The target is the bacterial heat shock protein HspQ: MVARAKFYIGQIVHHRRFDYRGVVIDVDPEFNGSDGWYDSVARTRPRRDQPWYRVLVDGAEQETYVAEWHLEPDLTGDPIRHSAIERVFTGYADGRYLPPVH

The starting binder is an antibody Fv: VH: EVQLVESGAEVKKPGSSVKVSCKASGYTSNKLTLHWVRQAPGQGLEWMGGIFLIIDAAYYAQKFQGRVTITADESTSTAYMELSSLRSEDTAVYYCARVTLLGSGTLGVWGQGTTVTVSS VL: QSALTQPASVSGSLGQSVTISCTGTSSDFGPYSIVSWYQQHPGKAPNLMIYENKRPSGVSNRFSGSKSGNTASLTISGLQAEDEADYYCSSSEFGIPSVFGGGTKLTVL

Predicted structure:
């Protein structure tokens, strides 16, 4: 359940700083990771009190955890190549991935 | 299928640096994503850092910030870990390892290890 | 660097079951943490045995993993001589294997 987040689960996004594409698989209303992870990985020190997203990275084996500030919509509409896509989503339509129904 | 082959053993003096290589053989299509884990004699495993070439980023454990540099050469499928200002407590086996399951941080493929001995 | 807490050693007889515990703080085992278990024989690199409650291909179904609260457990049933090794737990978060346990030596009697 997401309130006030700019991006939705299944949306293809682009990372402004690292210039990669991916698909959103989860969103937190604020940073929900450990201090150790933040200190080691979040090099730009994004504010914790904004939405943070789990993103499957196009063309990689990687998932990232990304502050909303770093993300923008993907304008290409191209599908995401990631081995976890079929475990997370049930379909793809109109430029977005379709999550399973609860 | 995929194997990680590390460079040979090193004997170093305190205050010097060591650079360990890790070559991925059998690697075919994915950008290199590797982690470095060390193990001092009789001790446990300790994550040092990793490199994610698809996003051109390296990350380091806080303990090693400023002493470790991880780089890679994609054309040769080789990653490098350089540890500077060596001390006797840096004597360890240095492993490179590859994540095999996305988003999990699980290290499913390991190099054979490189023994680095720091002695005066 | 802080380590997850494991017993230094455990033992079991051939054919029996043994459980190795791994205890962390709530921050070590946050909602996005993945707990993994590695087996290491002397002179060899670690080998991934369990991630969460799943086994990689080729790992015997005698190995199983579970987590409750801040404690993860590795259970090895039907102990065999080759199970004698060191076992390490690890907690990773968003793809970063940030912390390992101190290790447990398993002796098969």
């Amino acid at each position: 359940m997401v309130a006030r987040a700019k991006f939705y689960i299944g949306q293809i996004v682009h990372h402004r700083r690292f210039d990669y594409r991916g698909v959103v698989i989860d969103v937190d209303p604020e940073f929900n990771g450990s201090d150790g992870w933040y200190d080691s990985v979040a090099r730009t020190r994004p504010r914790r009190d904004q939405p943070w997203y789990r993103v499957l990275v196009d063309g990689a084996e990687q998932e990232t955890y990304v502050a909303e500030w770093h993300l923008e919509p993907d304008l290409t509409g191209d599908p995401i190549r990631h081995s976890a896509i079929e475990r997370v989503f049930t379909g793809y339509a109109d430029g977005r991935y379709l999550p399973p129904v609860h | 299928e995929v194997q990680l082959v590390e460079s040979g053993a090193e004997v170093k003096k305190p205050g010097s640096s060591v650079k360990v290589s890790c070559k991925a053989s059998g690697y075919t299509s994915n950008k290199l994503t590797l982690h470095w884990v060390r193990q001092a004699p009789g001790q446990g495993l300790e994550w040092m850092g990793g490199i994610f070439l698809i996003i051109d980023a390296a990350y380091y454990a806080q303990k090693f910030q400023g002493r470790v540099t991880i780089t890679a050469d994609e054309s040769t499928s080789t990653a490098y870990m350089e540890l500077s200002s060596l001390r006797s407590e840096d004597t360890a086996v240095y492993y490179c390892a590859r994540v095999t399951l996305l988003g999990s941080g699980t290290l499913g493929v390991w190099g054979q290890g490189t023994t680095v001995t720091v002695s005066s | 660097q802080s380590a997850l807490t494991q017993p230094a050693s455990v033992s079991g007889s051939l054919g029996q079951s043994v459980t190795i515990s791994c205890t962390g703080t709530s921050s070590d085992f946050g909602p996005y943490s993945i707990v993994s278990w590695y087996q290491q024989h002397p002179g060899k690199a670690p080998n991934l045995m369990i991630y969460e409650n799943k086994r990689p291909s080729g790992v015997s179904n005698r190995f199983s993993g579970s987590k409750s609260g801040n404690t993860a457990s590795l259970t090895i049933s039907g102990l065999q001589a080759e199970d004698e090794a060191d076992y390490y737990c690890s907690s990773s978060e968003f793809g970063i294997p940030s912390v390992f346990g101190g290790g447990t030596k398993l002796t098969v009697l």

The site on HspQ includes a helical stretch carrying Trp37 and Val41, the loop from Asn32 to Ser34 that leads into it, strand residues such as Tyr20, Asp28, Arg54 and Tyr65, and a loop from Gly59 to Glu61. Antibody residues are labelled VH or VL, and residues without a chain label belong to the target. Numbering runs sequentially along each chain and follows no antibody scheme.

Every structure and every effect on binding here is computed rather than measured, so any of them may be mistaken. Each candidate is compared with the parent sequence, meaning the best design so far.

What happens when VH p.Gly103Ser and VL p.Glu93Tyr are made together? The glycine, in CDR-H3, only grazes target Glu61 and Glu63. The glutamate, in CDR-L3, lies against Gly33, Ser34 and Trp37, hydrogen-bonds to the side chain and backbone of Ser34, and bonds to Trp37 through its own backbone.

The candidate scores below the parent sequence and is dropped. It cannot be placed reliably on the target, so its contacts are unknown. Losing the Ser34 bonds is a plausible cause, but this pair cannot tell us which mutation matters.

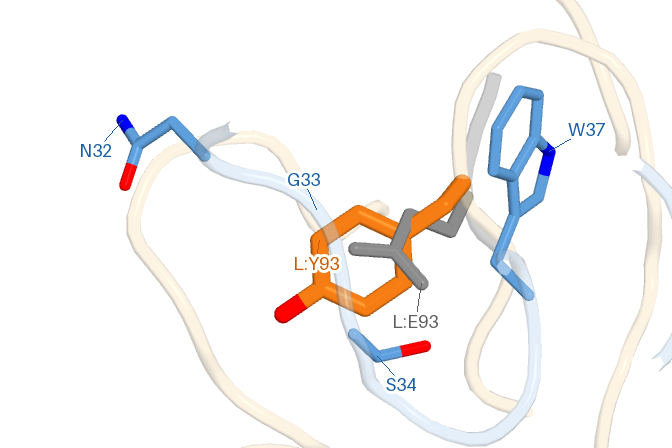
VL p.Glu93Tyr, with the old side chain gray, the new one orange, and target Asn32, Gly33, Ser34 and Trp37 blue. Here and below, any dashes link polar atoms that lie close in one sampled model; the text follows the consensus of the predictions, so the two can differ.

Can a flexible side chain stand in for a ring, as in VL p.Phe94Met? This CDR-L3 phenylalanine rests against target Gly33, Trp37, Arg54 and Tyr65.

The two designs score about level, and the parent sequence stays. Methionine keeps only Trp37 and Tyr65, and the antibody shifts: VH Leu101 and VH Ser104 gain contacts while VH Phe52 and VH Leu102 lose some. The gains may roughly offset the losses.

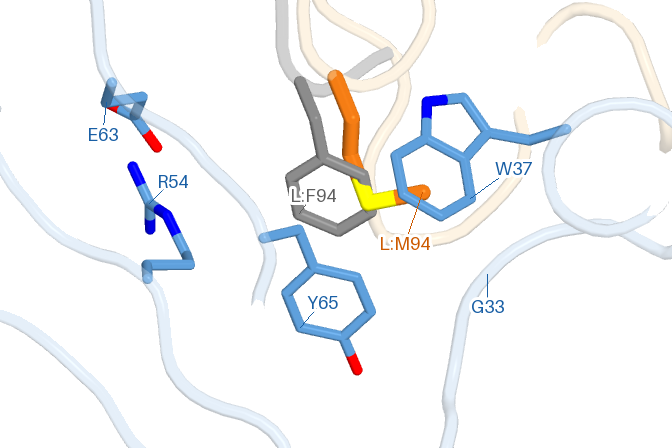
VL p.Phe94Met among target Gly33, Trp37, Arg54, Glu63 and Tyr65.

What does VL p.Glu93Leu do? It puts a hydrocarbon in place of the glutamate that bonds to target Ser34 and touches Gly33 and Trp37.

Leucine scores below the parent sequence, and no dependable model of the complex emerges. Its side chain cannot accept hydrogen bonds, which suggests that nonpolar bulk is not enough beside Ser34.

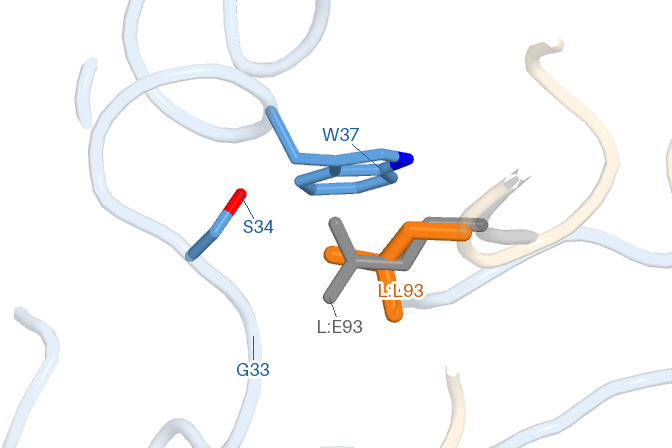
VL p.Glu93Leu beside target Gly33, Ser34 and Trp37.

How about reversing a charge in CDR-H1 with VH p.Lys31Asp? The lysine has no lasting contact with the target.

This candidate scores above the parent sequence and takes its place. The aspartate meets target Ala60 and hydrogen-bonds to the backbone of Glu61, while VH Ile54 lets go of Val57 and VH Leu102 of Glu61. A short carboxylate can accept a bond from a backbone amide, so it may suit this loop even though Glu61 is itself acidic.

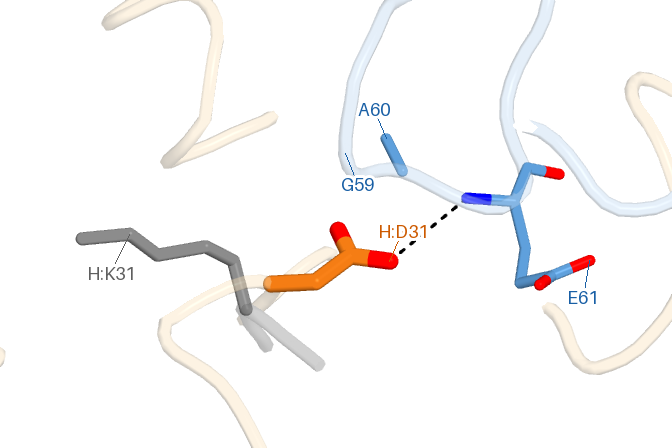
VH p.Lys31Asp next to target Gly59, Ala60 and Glu61.

What follows from changing neighbouring leucines in CDR-H3, with VH p.Leu101Ile and VH p.Leu102Asn? In the current parent sequence, the first brushes target Glu61 and the second leans on Ala84.

The score hardly moves, and neither mutation is kept. The isoleucine finds no steady partner, while the asparagine touches Glu61 and His82 and hydrogen-bonds to Ser83. A new hydrogen bond need not be a net gain, perhaps because polar groups must give up water to form it.

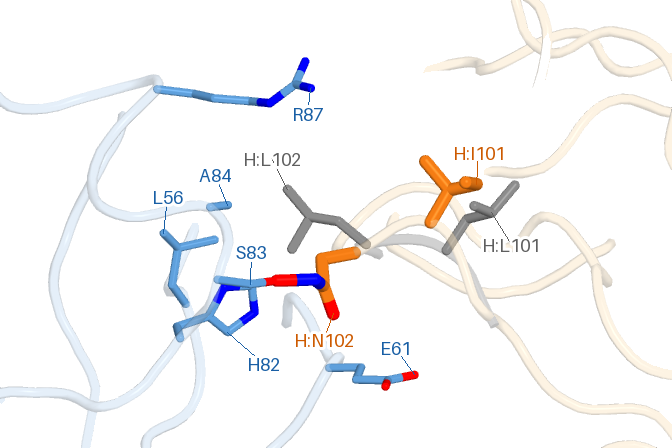
VH p.Leu101Ile and VH p.Leu102Asn, with target residues including Glu61, His82, Ser83 and Ala84.

Where would you place VL p.Tyr32Arg combined with VL p.Glu93Asp? The CDR-L1 tyrosine hydrogen-bonds to target Asp26 and Asp28 and lies against Asp28, Asn32 and Arg54. The glutamate still holds Ser34 and Trp37.

The pair scores below the parent sequence, with no trustworthy placement on the target. Arginine might complement the target's aspartates, but it would also bring a positive charge near Arg54. At VL 93, aspartate keeps the charge and shortens the reach. Either change could be responsible.

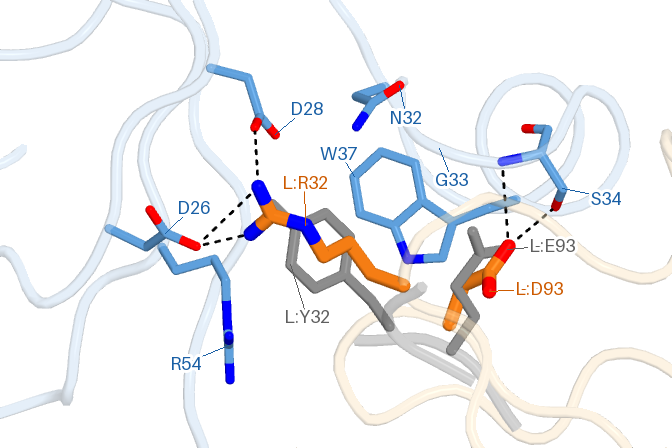
VL p.Tyr32Arg and VL p.Glu93Asp, with target residues including Asp26, Asp28, Ser34, Trp37 and Arg54.

Can a neutral amide take over the glutamate's hydrogen bonds to target Ser34, as in VL p.Glu93Asn?

Asparagine scores far below the parent sequence, and its position is too uncertain to read contacts from. It can form hydrogen bonds, but it is uncharged and one carbon shorter than glutamate. Polarity alone seems insufficient, and reach, charge or both probably count.

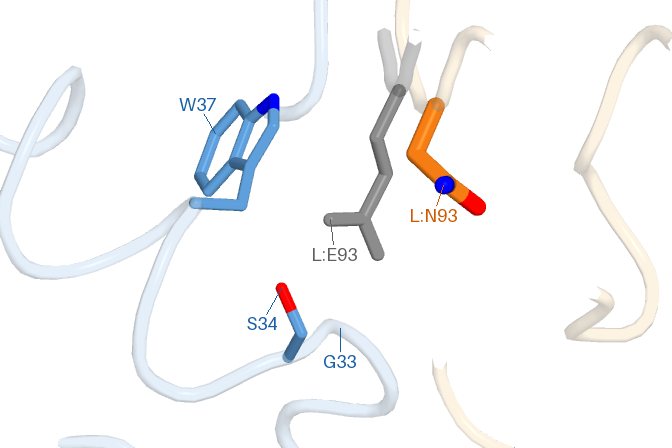
VL p.Glu93Asn shown with target Gly33, Ser34 and Trp37.

Does removing a hydroxyl matter in VH p.Tyr59Phe? This CDR-H2 tyrosine sits against target Val41.

The candidate scores about even with the parent sequence, so tyrosine remains. Phenylalanine touches Val41 too, which suggests that the ring supplies this nonpolar contact and the hydroxyl adds little.

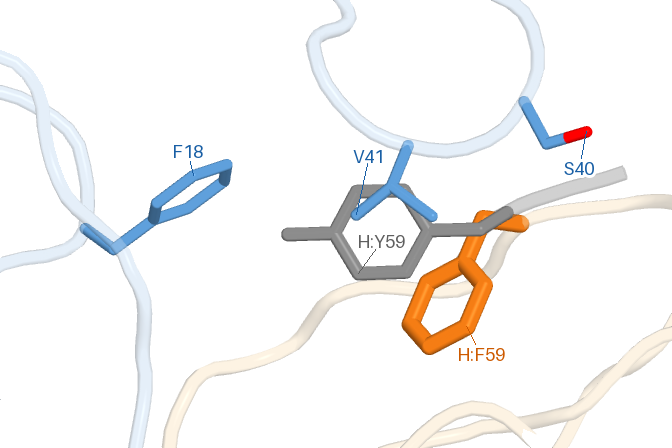
VH p.Tyr59Phe near target Phe18, Ser40 and Val41.

What should we expect from VH p.Leu32Ala, which trims a CDR-H1 leucine that has no steady contact with the target?

It scores above the parent sequence and is carried forward along with VH Asp31. The alanine also stays clear of the target, but contacts change elsewhere. VH Leu102 regains Glu61, VL Pro31 meets Asn32, and VL Tyr32 reaches Tyr65. Meanwhile VH Asp31 loses its bond to the Glu61 backbone, and VH Gln62 leaves Asp39. The effect looks indirect, as if the smaller side chain lets the loops settle differently.

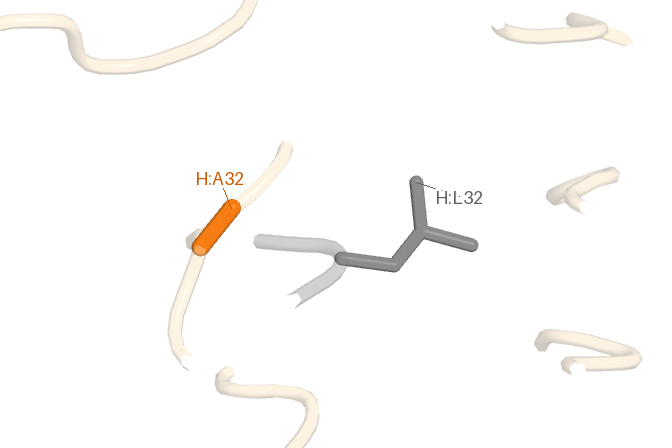
VH p.Leu32Ala, with the old binder laid onto the new pose and no target residue close enough to draw.

What does adding a hydroxyl do in VL p.Phe94Tyr? The phenylalanine now lies among target Trp37, Arg54, Glu63 and Tyr65.

The score falls far below that of the parent sequence. Tyrosine keeps all of those partners except Glu63, but the antibody moves. Contacts form with Phe18, Arg43 and Asp26, while VH Ile54 loses Ala60, VH Leu102 loses Glu61 and VL Pro31 loses Asn32. Since methionine is tolerated in an earlier parent sequence, the likely difficulty is fitting a polar tip on a rigid ring into this space.

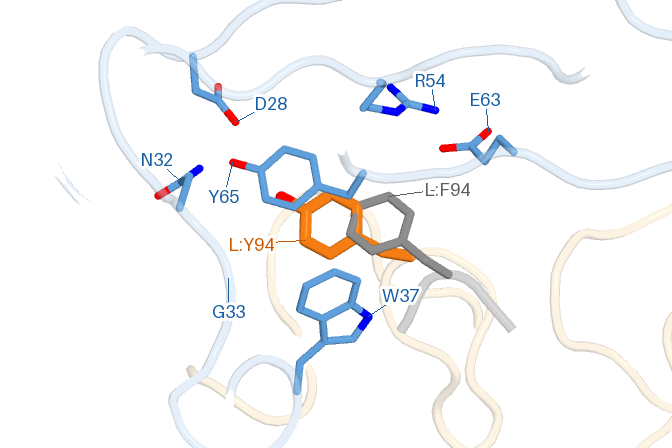
VL p.Phe94Tyr, with target residues including Trp37, Arg54, Glu63 and Tyr65.

What if lysine returns, through VH p.Asp31Lys? In this parent sequence, the aspartate sits close to the like charge of target Glu61.

The reversal scores below the parent sequence, so aspartate stays. Lysine touches Gly59 and Ala60, and CDR-H2 picks up Val57 and Phe18, but VL Pro31, VL Tyr32 and VL Phe94 lose Asn32, Tyr65 and Glu63 respectively. Charge alone would favor lysine, yet the swaps in both directions favor aspartate, even without its backbone bond. The shorter residue may allow a better overall seating.

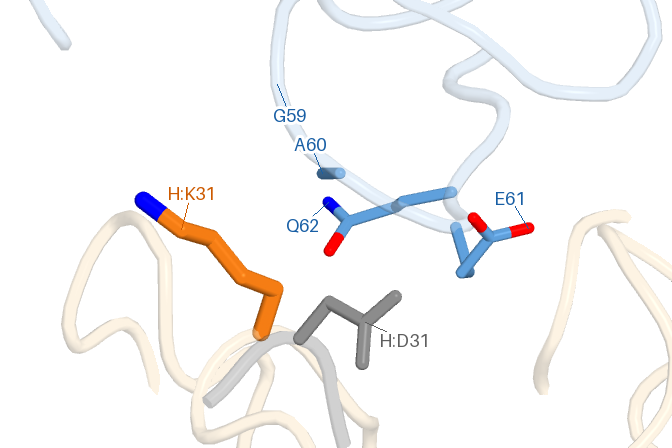
VH p.Asp31Lys alongside target Gly59, Ala60, Glu61 and Gln62.

How does VL p.Tyr32Phe fare? The tyrosine hydrogen-bonds to target Asp28 and rests against Asn32, Arg54 and Tyr65.

This candidate scores far below the parent sequence. The antibody shifts, and the ring lies against Asp26, Asp28 and Arg54 with no hydrogen bond. The hydroxyl probably fixes the ring in place and gives Asp28 a polar partner. Compare VH 59, where the same substitution beside a valine makes little difference: a hydroxyl's value depends on what it faces.

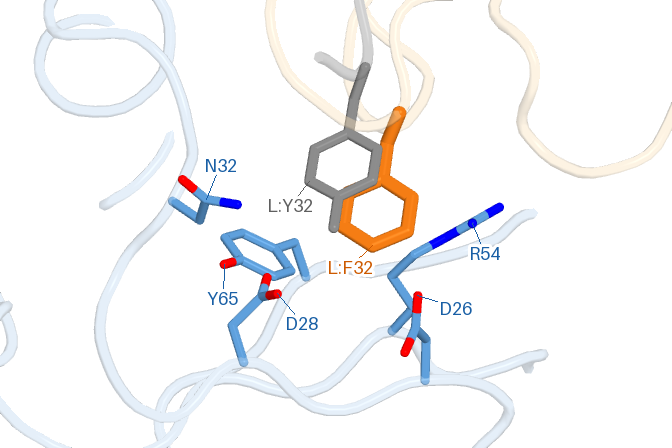
VL p.Tyr32Phe among target Asp26, Asp28, Asn32, Arg54 and Tyr65.

And what does VL p.Glu93Tyr do on its own? Here the glutamate touches target Ser34 and Trp37, bonding to the side chain and backbone of Ser34 and, through its own backbone, to Trp37.

Alone, the mutation scores far below the parent sequence. Tyrosine lies against Gly33, Ser34 and Trp37 and keeps the backbone bond to Trp37, but the Ser34 bonds are gone. Because the packing survives, those missing bonds are the likeliest explanation.

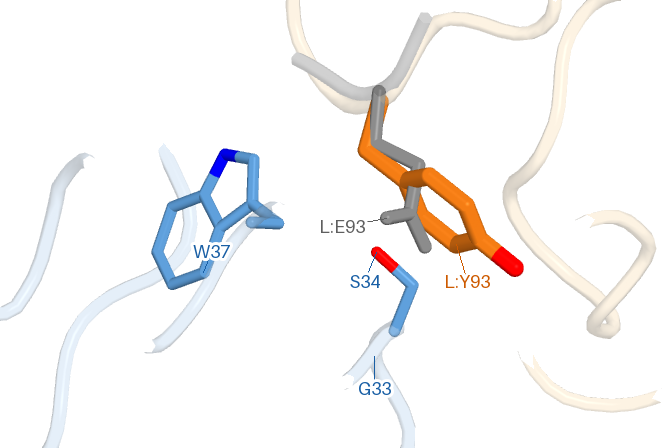
VL p.Glu93Tyr with target Gly33, Ser34 and Trp37.

Does the position of a branch matter in VH p.Leu102Ile? This CDR-H3 leucine currently touches target Glu61.

The score is essentially unchanged, and leucine is retained. Isoleucine keeps the Glu61 contact, and VH Ile55 gains one with Phe18. Together with the earlier candidate carrying asparagine here, this points to a tolerant position.

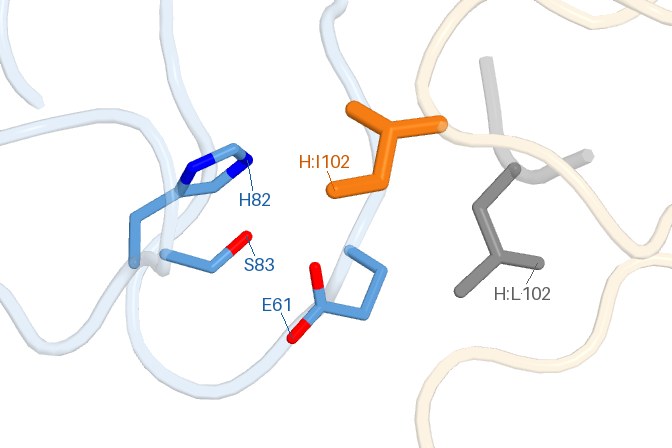
VH p.Leu102Ile near target Glu61, His82 and Ser83.

What about VL p.Glu93Val, which puts a small branched side chain where glutamate engages target Ser34 and Trp37?

Valine scores far below the parent sequence, and the model offers no reliable arrangement of the complex. With neither the length nor the oxygen atoms of glutamate, it presumably cannot hold Ser34.

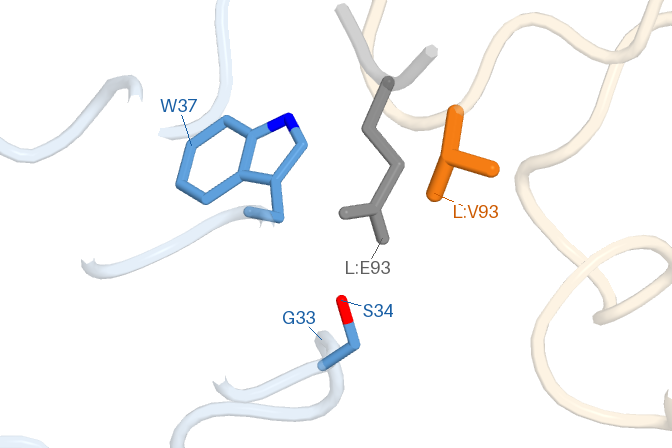
VL p.Glu93Val next to target Gly33, Ser34 and Trp37.

What comes of pairing VH p.Asp56Gly in CDR-H2 with VH p.Val99Leu in CDR-H3? Neither original residue keeps a contact with the target.

Together they score above the parent sequence, and both are kept. The new residues make no steady target contact either, so the contacts do not explain the gain. Glycine might ease a turn, or leucine might fill space within the antibody, but we cannot credit either mutation alone.

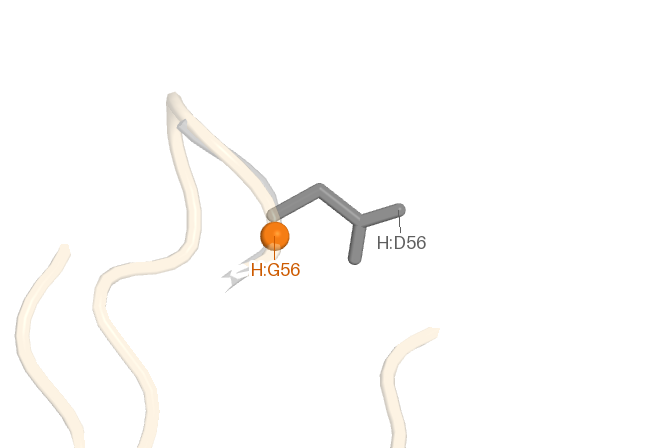
VH p.Asp56Gly, with no target residue near enough to be shown.

What happens when a CDR-L3 glycine acquires a side chain, in VL p.Gly95Asn? The glycine has no persistent partner on the target.

The candidate scores below the parent sequence and is set aside. Asparagine touches target Gln62 and hydrogen-bonds to the backbone of Glu63, so the new contacts do not account for the drop. Glycine may permit a loop shape that positions its neighbours, VL Glu93 and VL Phe94.

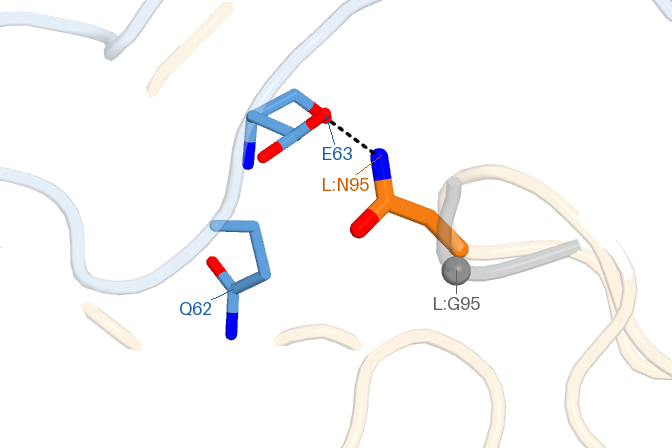
VL p.Gly95Asn beside target Gln62 and Glu63.

The best design overall carries VH p.Lys31Asp, VH p.Leu32Ala, VH p.Asp56Gly and VH p.Val99Leu, with VL unchanged. It scores far above the starting antibody, and its interface is predicted with moderate confidence.

Its sequence is: VH: EVQLVESGAEVKKPGSSVKVSCKASGYTSNDATLHWVRQAPGQGLEWMGGIFLIIGAAYYAQKFQGRVTITADESTSTAYMELSSLRSEDTAVYYCARLTLLGSGTLGVWGQGTTVTVSS VL: QSALTQPASVSGSLGQSVTISCTGTSSDFGPYSIVSWYQQHPGKAPNLMIYENKRPSGVSNRFSGSKSGNTASLTISGLQAEDEADYYCSSSEFGIPSVFGGGTKLTVL

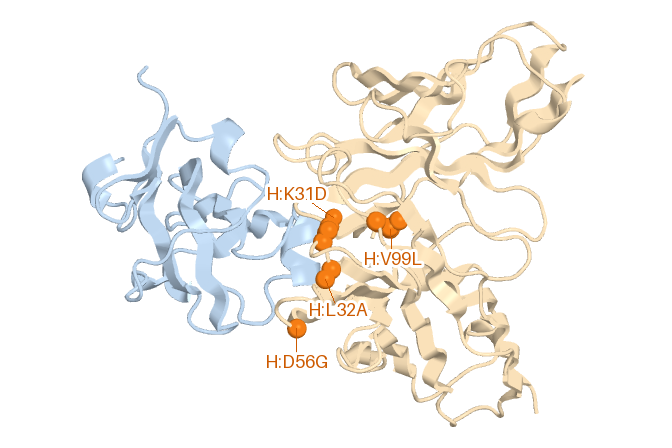
The whole final complex, with HspQ pale blue, the antibody pale orange, and side chains that differ from the start as orange spheres.

So what does HspQ want from a binder? The predictions favor an interface anchored by VL. Glutamate at VL 93 bonds to target Ser34, and every candidate that replaces it scores lower. Tyrosine at VL 32 offers its hydroxyl to Asp28. VL 94 calls for a nonpolar side chain against Trp37 and Tyr65, with phenylalanine and methionine about equal. Next to it, glycine is preferred to asparagine at VL 95, and VL Ile96, which is never varied, covers Trp37 and Val41.

In VH, the predictions favor aspartate over lysine at 31, alanine over leucine at 32, and glycine at 56 paired with leucine at 99. Most of these make no steady target contact, so residues behind the interface deserve attention. Either tyrosine or phenylalanine serves at VH 59 against Val41, and VH 102 accepts some variety. VH Trp47, VH Phe52, VH Ile54, VH Ile55 and VH Ala57 add modelled packing whose importance is untested.

For predicted binding, avoid replacing the glutamate at VL 93, removing the hydroxyl at VL 32 or adding one at VL 94, and do not assume that an extra hydrogen bond or an opposite charge will help without checking how the rest of the interface responds.